# Reading a protease surface, one side chain at a time

One leucine on our target lies where both helices of a small binder meet it, just after a pair of glycines. The target is a hydrogenase maturation protease from Candidatus Edwardsbacteria, and the partner is a 66-residue minibinder. Nobody has measured binding here: every structure and outcome is a computer prediction.

Target: MSEKAKTLILGMGNAIASDDAIGLIIAEQIKQDPKFTGIDVETIESGGLAILESLQGYHSAIIIDSIKTGLRRPGEIIRFRPEDFDCTQRSAGVHDVGFFTSLKLGRKLNMKIPERIEIIAVEILENRRVSEDITPEVRAAIDPVIEMIKGMV

Starting binder: MPPEEMSEERRREIEEILEEAAELVTDDLIFIEIRFRPSGNPEEYLRRFARYAAFLLRKIIEFIRR

The two are predicted to dock like this:
Amino acid sequence: MSEKAKTLILGMGNAIASDDAIGLIIAEQIKQDPKFTGIDVETIESGGLAILESLQGYHSAIIIDSIKTGLRRPGEIIRFRPEDFDCTQRSAGVHDVGFFTSLKLGRKLNMKIPERIEIIAVEILENRRVSEDITPEVRAAIDPVIEMIKGMV
Amino acid sequence: MPPEEMSEERRREIEEILEEAAELVTDDLIFIEIRFRPSGNPEEYLRRFARYAAFLLRKIIEFIRR
Repeated sequence: MSEKAKTLILGMGNAIASDDAIGLIIAEQIKQDPKFTGIDVETIESGGLAILESLQGYHSAIIIDSIKTGLRRPGEIIRFRPEDFDCTQRSAGVHDVGFFTSLKLGRKLNMKIPERIEIIAVEILENRRVSEDITPEVRAAIDPVIEMIKGMV
Repeated sequence: MPPEEMSEERRREIEEILEEAAELVTDDLIFIEIRFRPSGNPEEYLRRFARYAAFLLRKIIEFIRR
């Protein structure tokens, strides 16, 4: 792969918050998939500072995360760009506001933020308990999300 | 850079950047505190935080110098 077309796949979430781990789980599976050889895959459990550093120097990024709109079924997959998203819908997840603040700040500071950012979010239940297990509905989203990402890289 | 040559607009711009940076730093420290409770050892999170914060501060300094 050429350095000029470099893509980052970034899984975000919280490993101890049940379905809020879905982005981390999917990213870890992508790391093991030979179809994605040569594509950088990272996971982030921390907030927006990590995002600034992780995005540096990539032409494009695919963000895998959870979302809690309360308006969709758990496991439903939503694909969007940062500029198309109402932050209030995303603020139900861990550190969601920090992601958009980091992009805004990075652009102001002339950091090398990717030209193309796509977010693939999985709907999760709003009131999840502390747990390392994900629900069957959200687990069912894993393969469809990976297939979607295969078509994007 | 003399202290009084900065325009009002530029000063406001720098203040906004510092406020947004403070928000990110605060959010990350809160996250580290939450993760510290179960593990009892925050060292790896603090190492990453220190690296990320230093990077951001360098970029802010570059912005101020423009």

That leucine is the target's Leu49. The binder's first helix runs past it and along the target's Thr101, Lys104, Leu105 and Lys108, while the second reaches Glu53, Leu109 and Met111. A script picks the changes, and each design is made from and compared with the baseline, the best design so far.

## 1. E20L+P38E+F55W

The binder's Glu20 rests on the target's Thr101, Lys104 and Leu105, with salt bridges to Lys104 and Lys108. Pro38 grazes the target's Ile16, and Phe55 lies against Gln56 and Met111. For this variant, we'd expect stronger binding than the starting binder's, so it becomes the baseline.

Leu20 packs against the target's Leu105 and both lysines, whose long carbon stems make good partners for a greasy side chain. Glu38 hydrogen-bonds to Asn14 and leans on Ile16, and Trp55 extends its reach to the target's Leu52 and Glu53. The added packing may outweigh the lost salt bridges, including one from the binder's Arg51 to Glu53, but no single change can claim the gain.

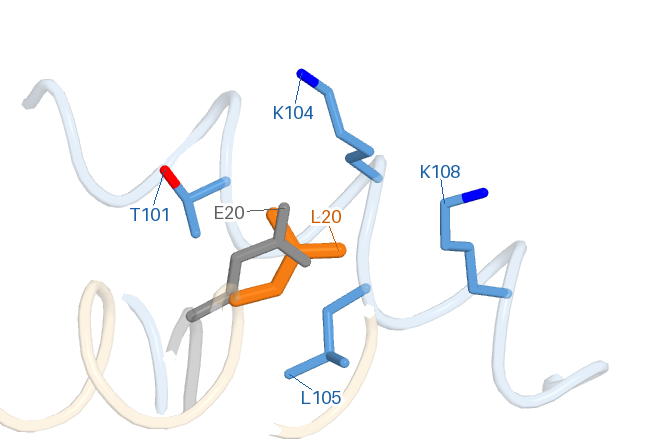
E20L beside the target's Thr101, Lys104, Leu105 and Lys108, with the old side chain gray, the new one orange and target residues blue. Here and below, any dashes link polar atoms that lie close in one sampled model; the text counts only contacts that most of the models share.

## 2. D28G+Y45M+L56I

The binder's Asp28 hydrogen-bonds to the target backbone at Gly48 and Leu49. Tyr45 brushes the target's Glu45, and Leu56 contacts Leu49 and Leu105. The predicted interface is about as good as the baseline's, which we keep.

Gly28 and Met45 make no lasting contact, and Ile56 only skims the nearby hydrophobic residues. The binder's Arg35 picks up Ile16, but the contacts don't really explain why these losses cost so little.

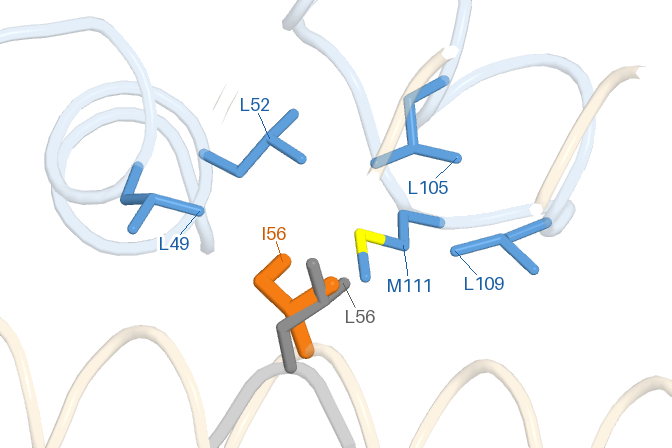
L56I among the target's Leu49, Leu52, Leu105, Leu109 and Met111.

## 3. L56A

This time the binder's Leu56, which spans the target's Leu49 and Leu105, changes alone. Predicted binding drops, and the change is discarded.

Ala56 still reaches Leu49 but not Leu105, and the binder's Asp28 loses its packing and its hydrogen bond to Gly48. A methyl group probably leaves too much of this hydrophobic space empty.

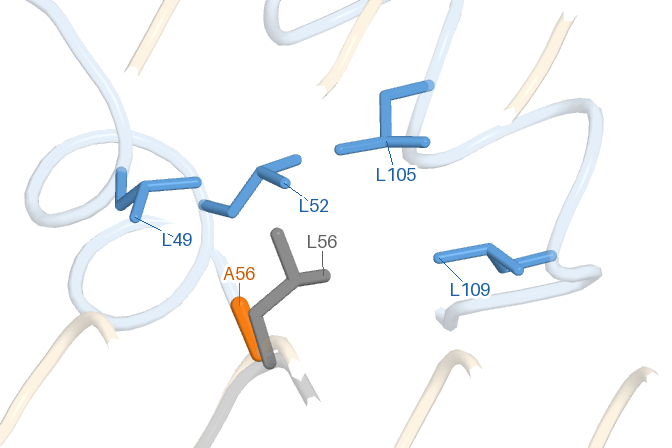
L56A with the target's Leu49, Leu52, Leu105 and Leu109.

## 4. I17S+L24V+F49L

The binder's Ile17 lies on the target's Leu105, Lys108 and Leu109. Leu24 nestles among Gly48, Leu49, Gly98, Thr101 and Ser102, and Phe49 meets the target's Leu49. Here is the call: predicted binding is far down, and the baseline stands.

The model cannot place this binder with confidence, so there are no new contacts to read. All three changes shrink hydrophobic side chains, which plausibly undermines the core of the interface, though we can't apportion the blame.

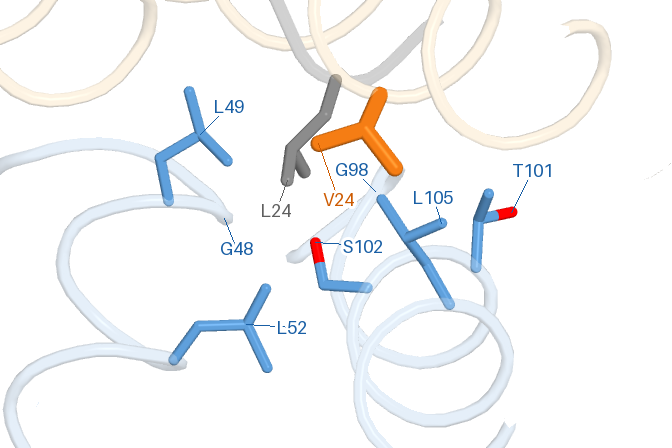
L24V and the target's Gly48, Leu49, Gly98, Thr101, Ser102 and Leu105.

## 5. Y52L

The binder's Tyr52 covers the target's Leu49, Ala50 and Glu53. Y52L leaves us with a binder predicted to be stronger, and this is the new baseline.

Leu52 touches the same residues, and the salt bridge from the binder's Arg51 to Glu53 returns. Perhaps the compact, branched leucine fits this patch while leaving that pair room to meet.

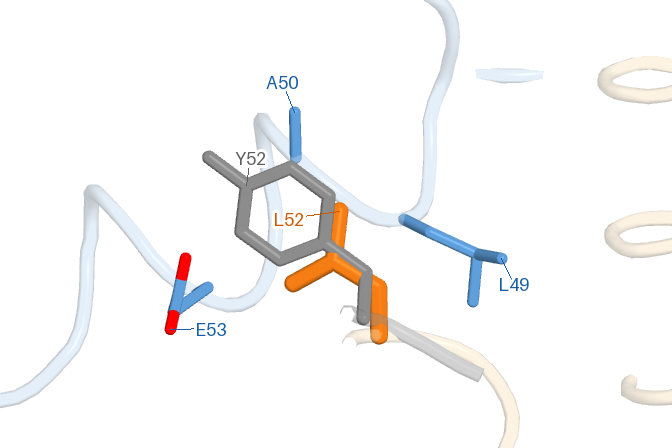
Y52L against the target's Leu49, Ala50 and Glu53.

## 6. E23D+D27E+L52M

The binder's Glu23 rests on the target's Thr101, Asp27 grazes Val97 and Gly98, and Leu52 covers Leu49, Ala50 and Glu53. We'd expect this variant to bind more weakly than the baseline, so it is set aside.

The shorter Asp23 hardly reaches Thr101, and Met52 lets go of Glu53. Glu27 gains a hydrogen bond to the Gly98 backbone but brings its negative charge near the target's Asp96. Repulsion, thinner packing or both could be responsible.

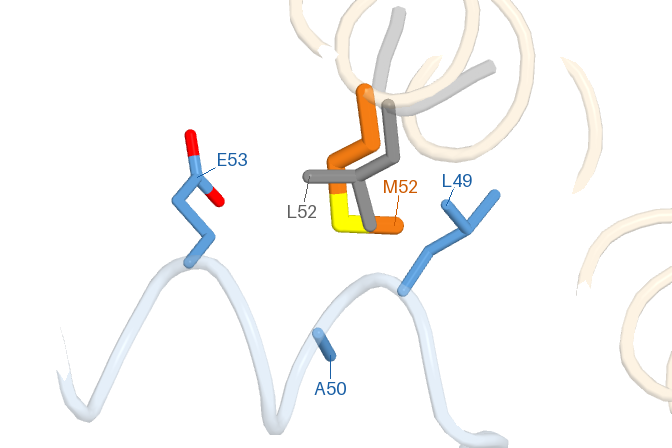
L52M with the target's Leu49, Ala50 and Glu53.

## 7. A21Y+E23R+L24N

The binder's Ala21 is just within reach of the target's Leu105, Glu23 sits on Thr101, and Leu24 fills the pocket between Gly48 and Ser102. The modelled interface is likely worse than the baseline's, and we keep none of these changes.

Tyr21 now packs against Leu105, while the binder's Ile17 and Leu56 lose it. Arg23 only brushes Thr101. Asn24 hydrogen-bonds to Ser102 and keeps Leu49 but gives up the rest of the pocket, which may be a poor trade for leucine's close fit.

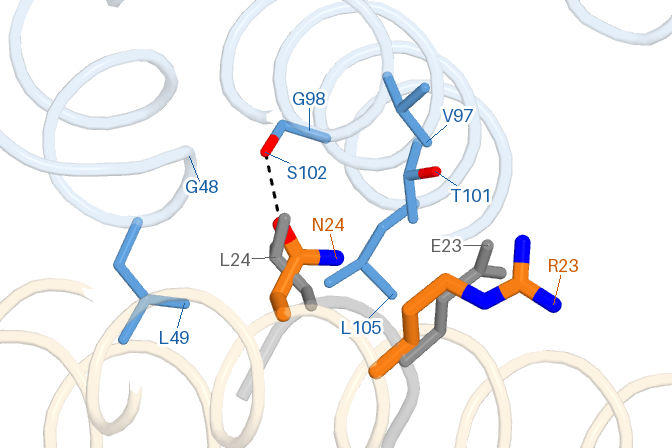
L24N and E23R near the target's Gly48, Leu49, Gly98, Thr101, Ser102 and Leu105.

## 8. E8P

The binder's Glu8, early in the first helix, has no steady contact with the target. Predicted binding stays level, and the baseline is unchanged.

Pro8 makes no contact either. Proline disrupts the middle of a helix but is often tolerated near its start, which may be the case here.

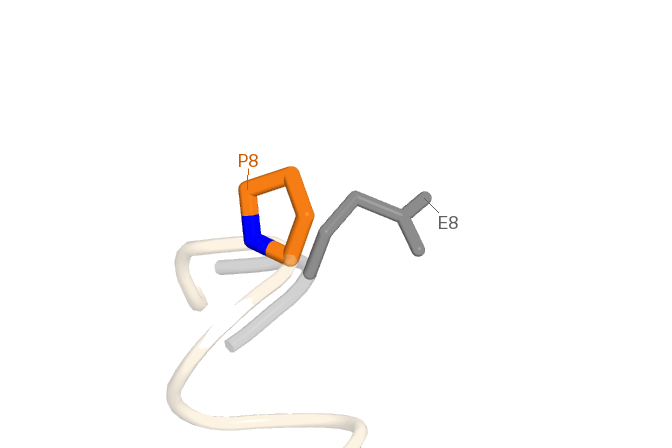
E8P, with no target residue close enough to be drawn.

## 9. L24F

The binder's Leu24, surrounded by the target's Gly48, Leu49, Gly98, Thr101 and Ser102, now changes by itself. The prediction for L24F is that binding goes sharply down, so leucine stays.

Phe24 gains Leu105 but loses Leu49 and Gly98, and the binder's Glu23 comes off Thr101. Both side chains are hydrophobic, so shape is the likely problem: a flat, rigid ring seems unable to settle where leucine does. The valine and asparagine designs fit this picture of a choosy pocket, although both carried other changes.

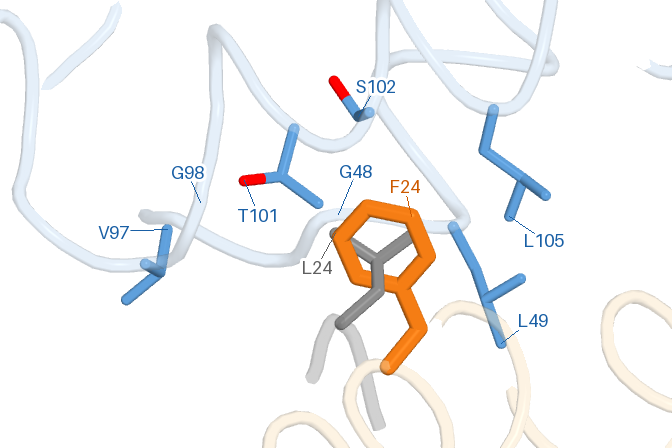
L24F amid the target's Gly48, Leu49, Gly98, Thr101, Ser102 and Leu105.

## 10. L20Q+D27Q+D28T

In the baseline, the binder's Leu20 contacts the target's Thr101, Lys104, Leu105 and Lys108. Asp27 skims Val97 and Gly98, and Asp28 holds the backbone of Gly48 and Leu49. These changes leave a weaker binder in the model and are dropped.

Gln20 hydrogen-bonds to Lys108 but loses Lys104, Gln27 just grazes Gly98, and Thr28 gives up the backbone hydrogen bonds. A new salt bridge from the binder's Arg48 to Glu53 is not enough. The cost may lie in a more polar position 20, the threonine at 28, or both.

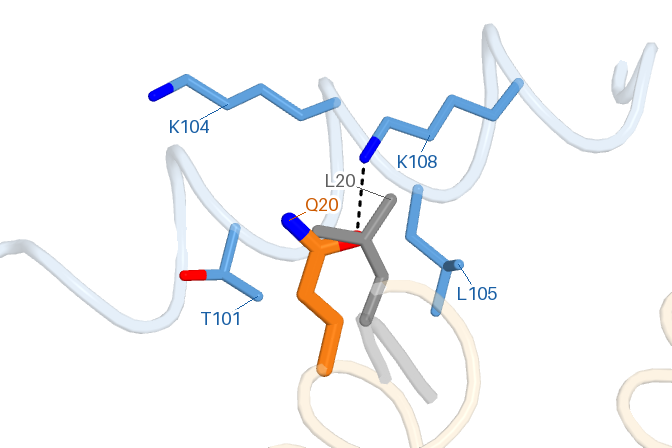
L20Q next to the target's Thr101, Lys104, Leu105 and Lys108.

## 11. F31Y

The binder's Phe31 lies across the target's loop residues Glu45 and Ser46. For F31Y, we'd expect binding on par with the baseline's, so phenylalanine remains.

Tyr31 keeps that packing and adds a hydrogen bond to the Glu45 backbone. Such a bond may gain little if it merely replaces one to water.

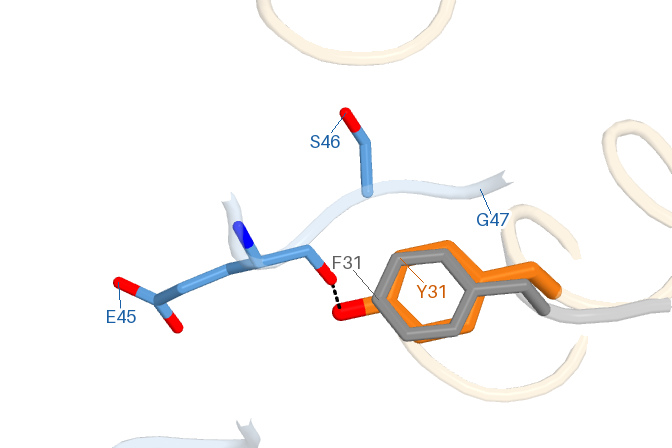
F31Y beside the target's Glu45, Ser46 and Gly47.

## 12. F31Y+E38M+W55Q

The binder's Phe31 again starts on the target's Glu45 and Ser46. Glu38 engages Asn14 and Ile16, and Trp55 covers the target's Leu52, Glu53, Gln56 and Met111. This interface is predicted to be worse than the baseline's, which carries on.

Tyr31 behaves as before. Met38 keeps Ile16 but loses the hydrogen bond to Asn14, and Gln55 retains only a glancing touch on Glu53. Since F31Y alone was neutral, the loss probably comes from one or both of the other changes.

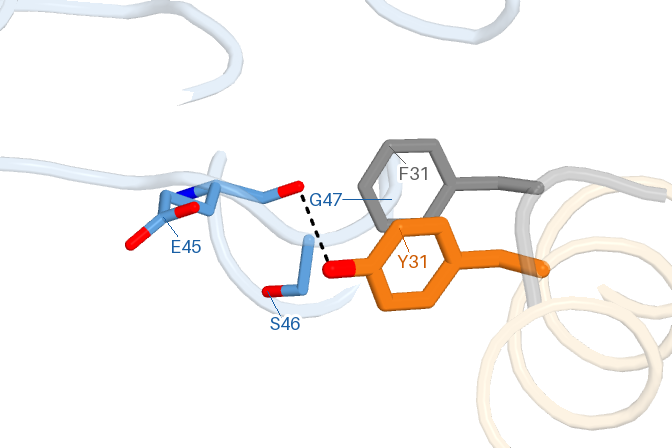
F31Y in this combination, with the target's Glu45, Ser46 and Gly47.

## 13. F31A+E38K+L52G

The binder's Phe31 contacts the target's Glu45 and Ser46, Glu38 holds Asn14 and Ile16, and Leu52 sits on Leu49, Ala50 and Glu53. Computed binding falls, and we stay with the baseline.

Ala31 loses steady contact, and Gly52 scarcely meets the target. Lys38 lies along Ile16 and Val130 without the Asn14 hydrogen bond. Lost packing is a plausible cause, and glycine may also loosen the second helix.

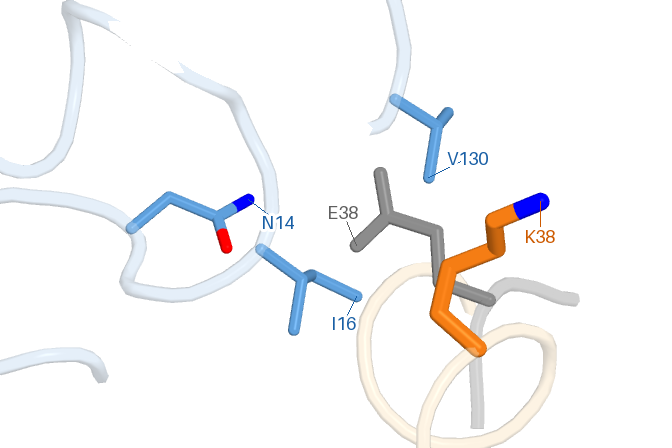
E38K near the target's Asn14, Ile16 and Val130.

## 14. E38S+W55Y+L56M

The binder's Glu38 starts on the target's Asn14 and Ile16, Trp55 stretches from the target's Leu52 to Met111, and Leu56 links Leu49 and Leu105. The call this time is that predicted binding is down, so the changes go no further.

Ser38 only brushes Ile16, and Tyr55 keeps just Met111, while Met56 preserves leucine's partners. That points tentatively to positions 38 and 55, where the smaller replacements cover less of the target.

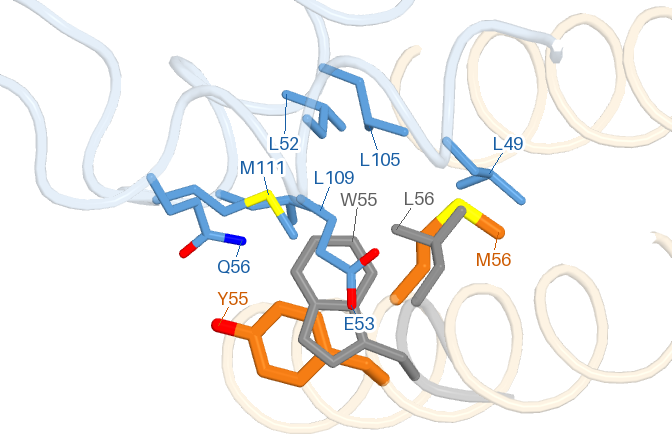
W55Y and L56M with the target's Leu49, Leu52, Glu53, Gln56, Leu105, Leu109 and Met111.

## 15. I60V

The binder's Ile60 rests against the target's Leu109. I60V leaves about as good a binder in the prediction, and the baseline holds.

Valine, one carbon smaller, only just reaches Leu109. The binder's Ile17 and Phe63 also contact that leucine, which may make the trim affordable.

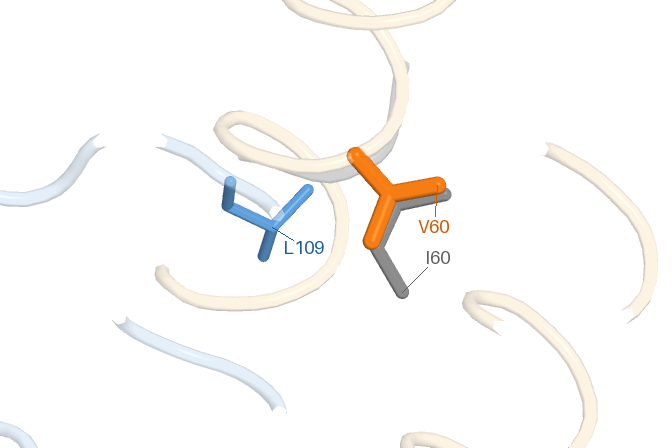
I60V and the target's Leu109.

## 16. V25I+F31I+I34R

The binder's Val25 and Ile34 have no regular target partners, while Phe31 lies on the target's Glu45 and Ser46. We'd expect this variant to bind more strongly than the baseline, which it replaces.

Ile25 and Arg34 also make no steady contact. Ile31 lightly touches Glu45, Ser46, Gly47 and Asp96, and the binder's Arg35 loses its salt bridge to Glu45. The contacts don't explain the gain. An effect on the binder's own helix is possible, but none of these changes is tested alone.

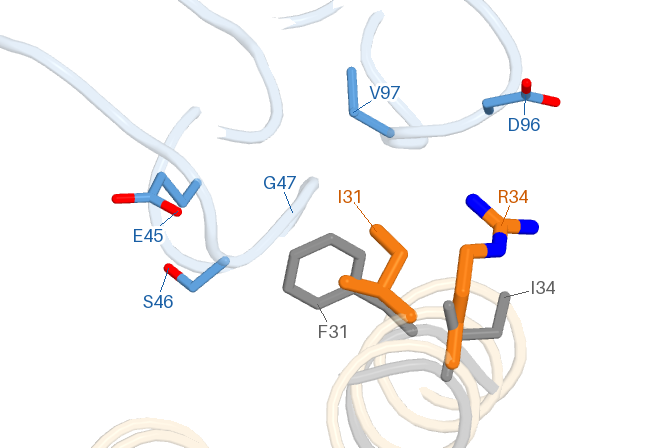
F31I and I34R near the target's Glu45, Ser46, Gly47, Asp96 and Val97.

## 17. D28V

The binder's Asp28 packs against the target's Gly47 and Leu49 and hydrogen-bonds to the backbone of Gly48 and Leu49. With D28V, the modelled interface is likely worse than the baseline's, so aspartate stays.

Val28 only grazes Ser46, Gly48 and Leu49, and its side chain cannot accept hydrogen bonds. Yet glycine was tolerated here in design 2, alongside other changes, so lost bonds may not be the whole story. Valine and threonine both branch close to the backbone and may sit awkwardly where glycine simply leaves space.

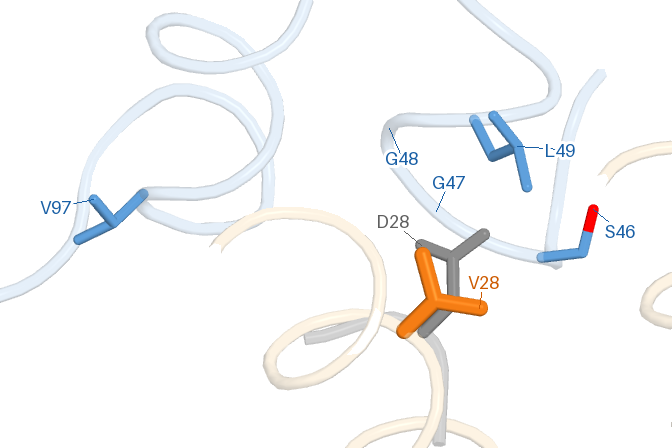
D28V beside the target's Ser46, Gly47, Gly48, Leu49 and Val97.

## 18. I14V+E44K+R66Q

None of the binder's Ile14, Glu44 and Arg66 touches the target consistently. Predicted binding stays about level, and we keep the baseline.

Val14 and Gln66 remain out of contact. Lys44 brushes the target's Glu45, but the opposite charges form no salt bridge, perhaps because the meeting is too slight.

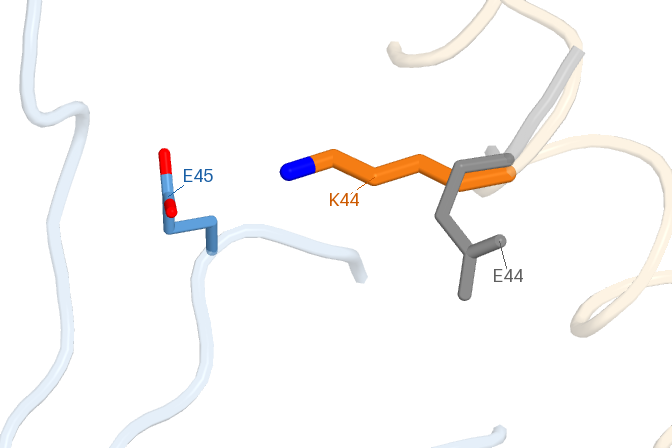
E44K with the target's Glu45.

## What this target wants

The best design overall is design 16, carrying E20L+V25I+F31I+I34R+P38E+Y52L+F55W. It is predicted to bind far better than the starting binder, with a confidently modelled interface.

Final binder: MPPEEMSEERRREIEEILELAAELITDDLIIIERRFRESGNPEEYLRRFARLAAWLLRKIIEFIRR

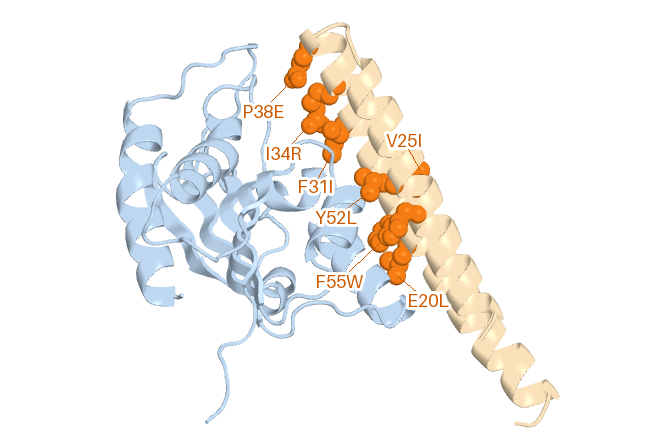
The final complex, with the target pale blue, the binder pale orange and the side chains that differ from the start as orange spheres.

The predictions favor a well-fitted hydrophobic core over the target's Leu49, Leu105 and Leu109. On the binder, that means leucine at 24 in the glycine-lined pocket, leucine rather than tyrosine at 52, and a side chain of about leucine's size at 56. Ile17, Leu20, Phe49 and the broad ring of Trp55 complete the cover, though their support comes only from combined changes.

Around that core, the predictions favor the binder's Asp28 against the backbone of the target's Gly48 and Leu49 and, less certainly, Glu38 reaching Asn14. Salt bridges from the binder's Glu16 to Lys108 and Arg51 to Glu53 frame the final interface. Positions 8, 31 and 60 allow some latitude.

The modelled results warn most clearly against phenylalanine at binder position 24, alanine at 56 and valine at 28. More tentatively, they advise against shrinking several core side chains together, bringing a negative charge near the target's Asp96, or trading close packing for an extra hydrogen bond.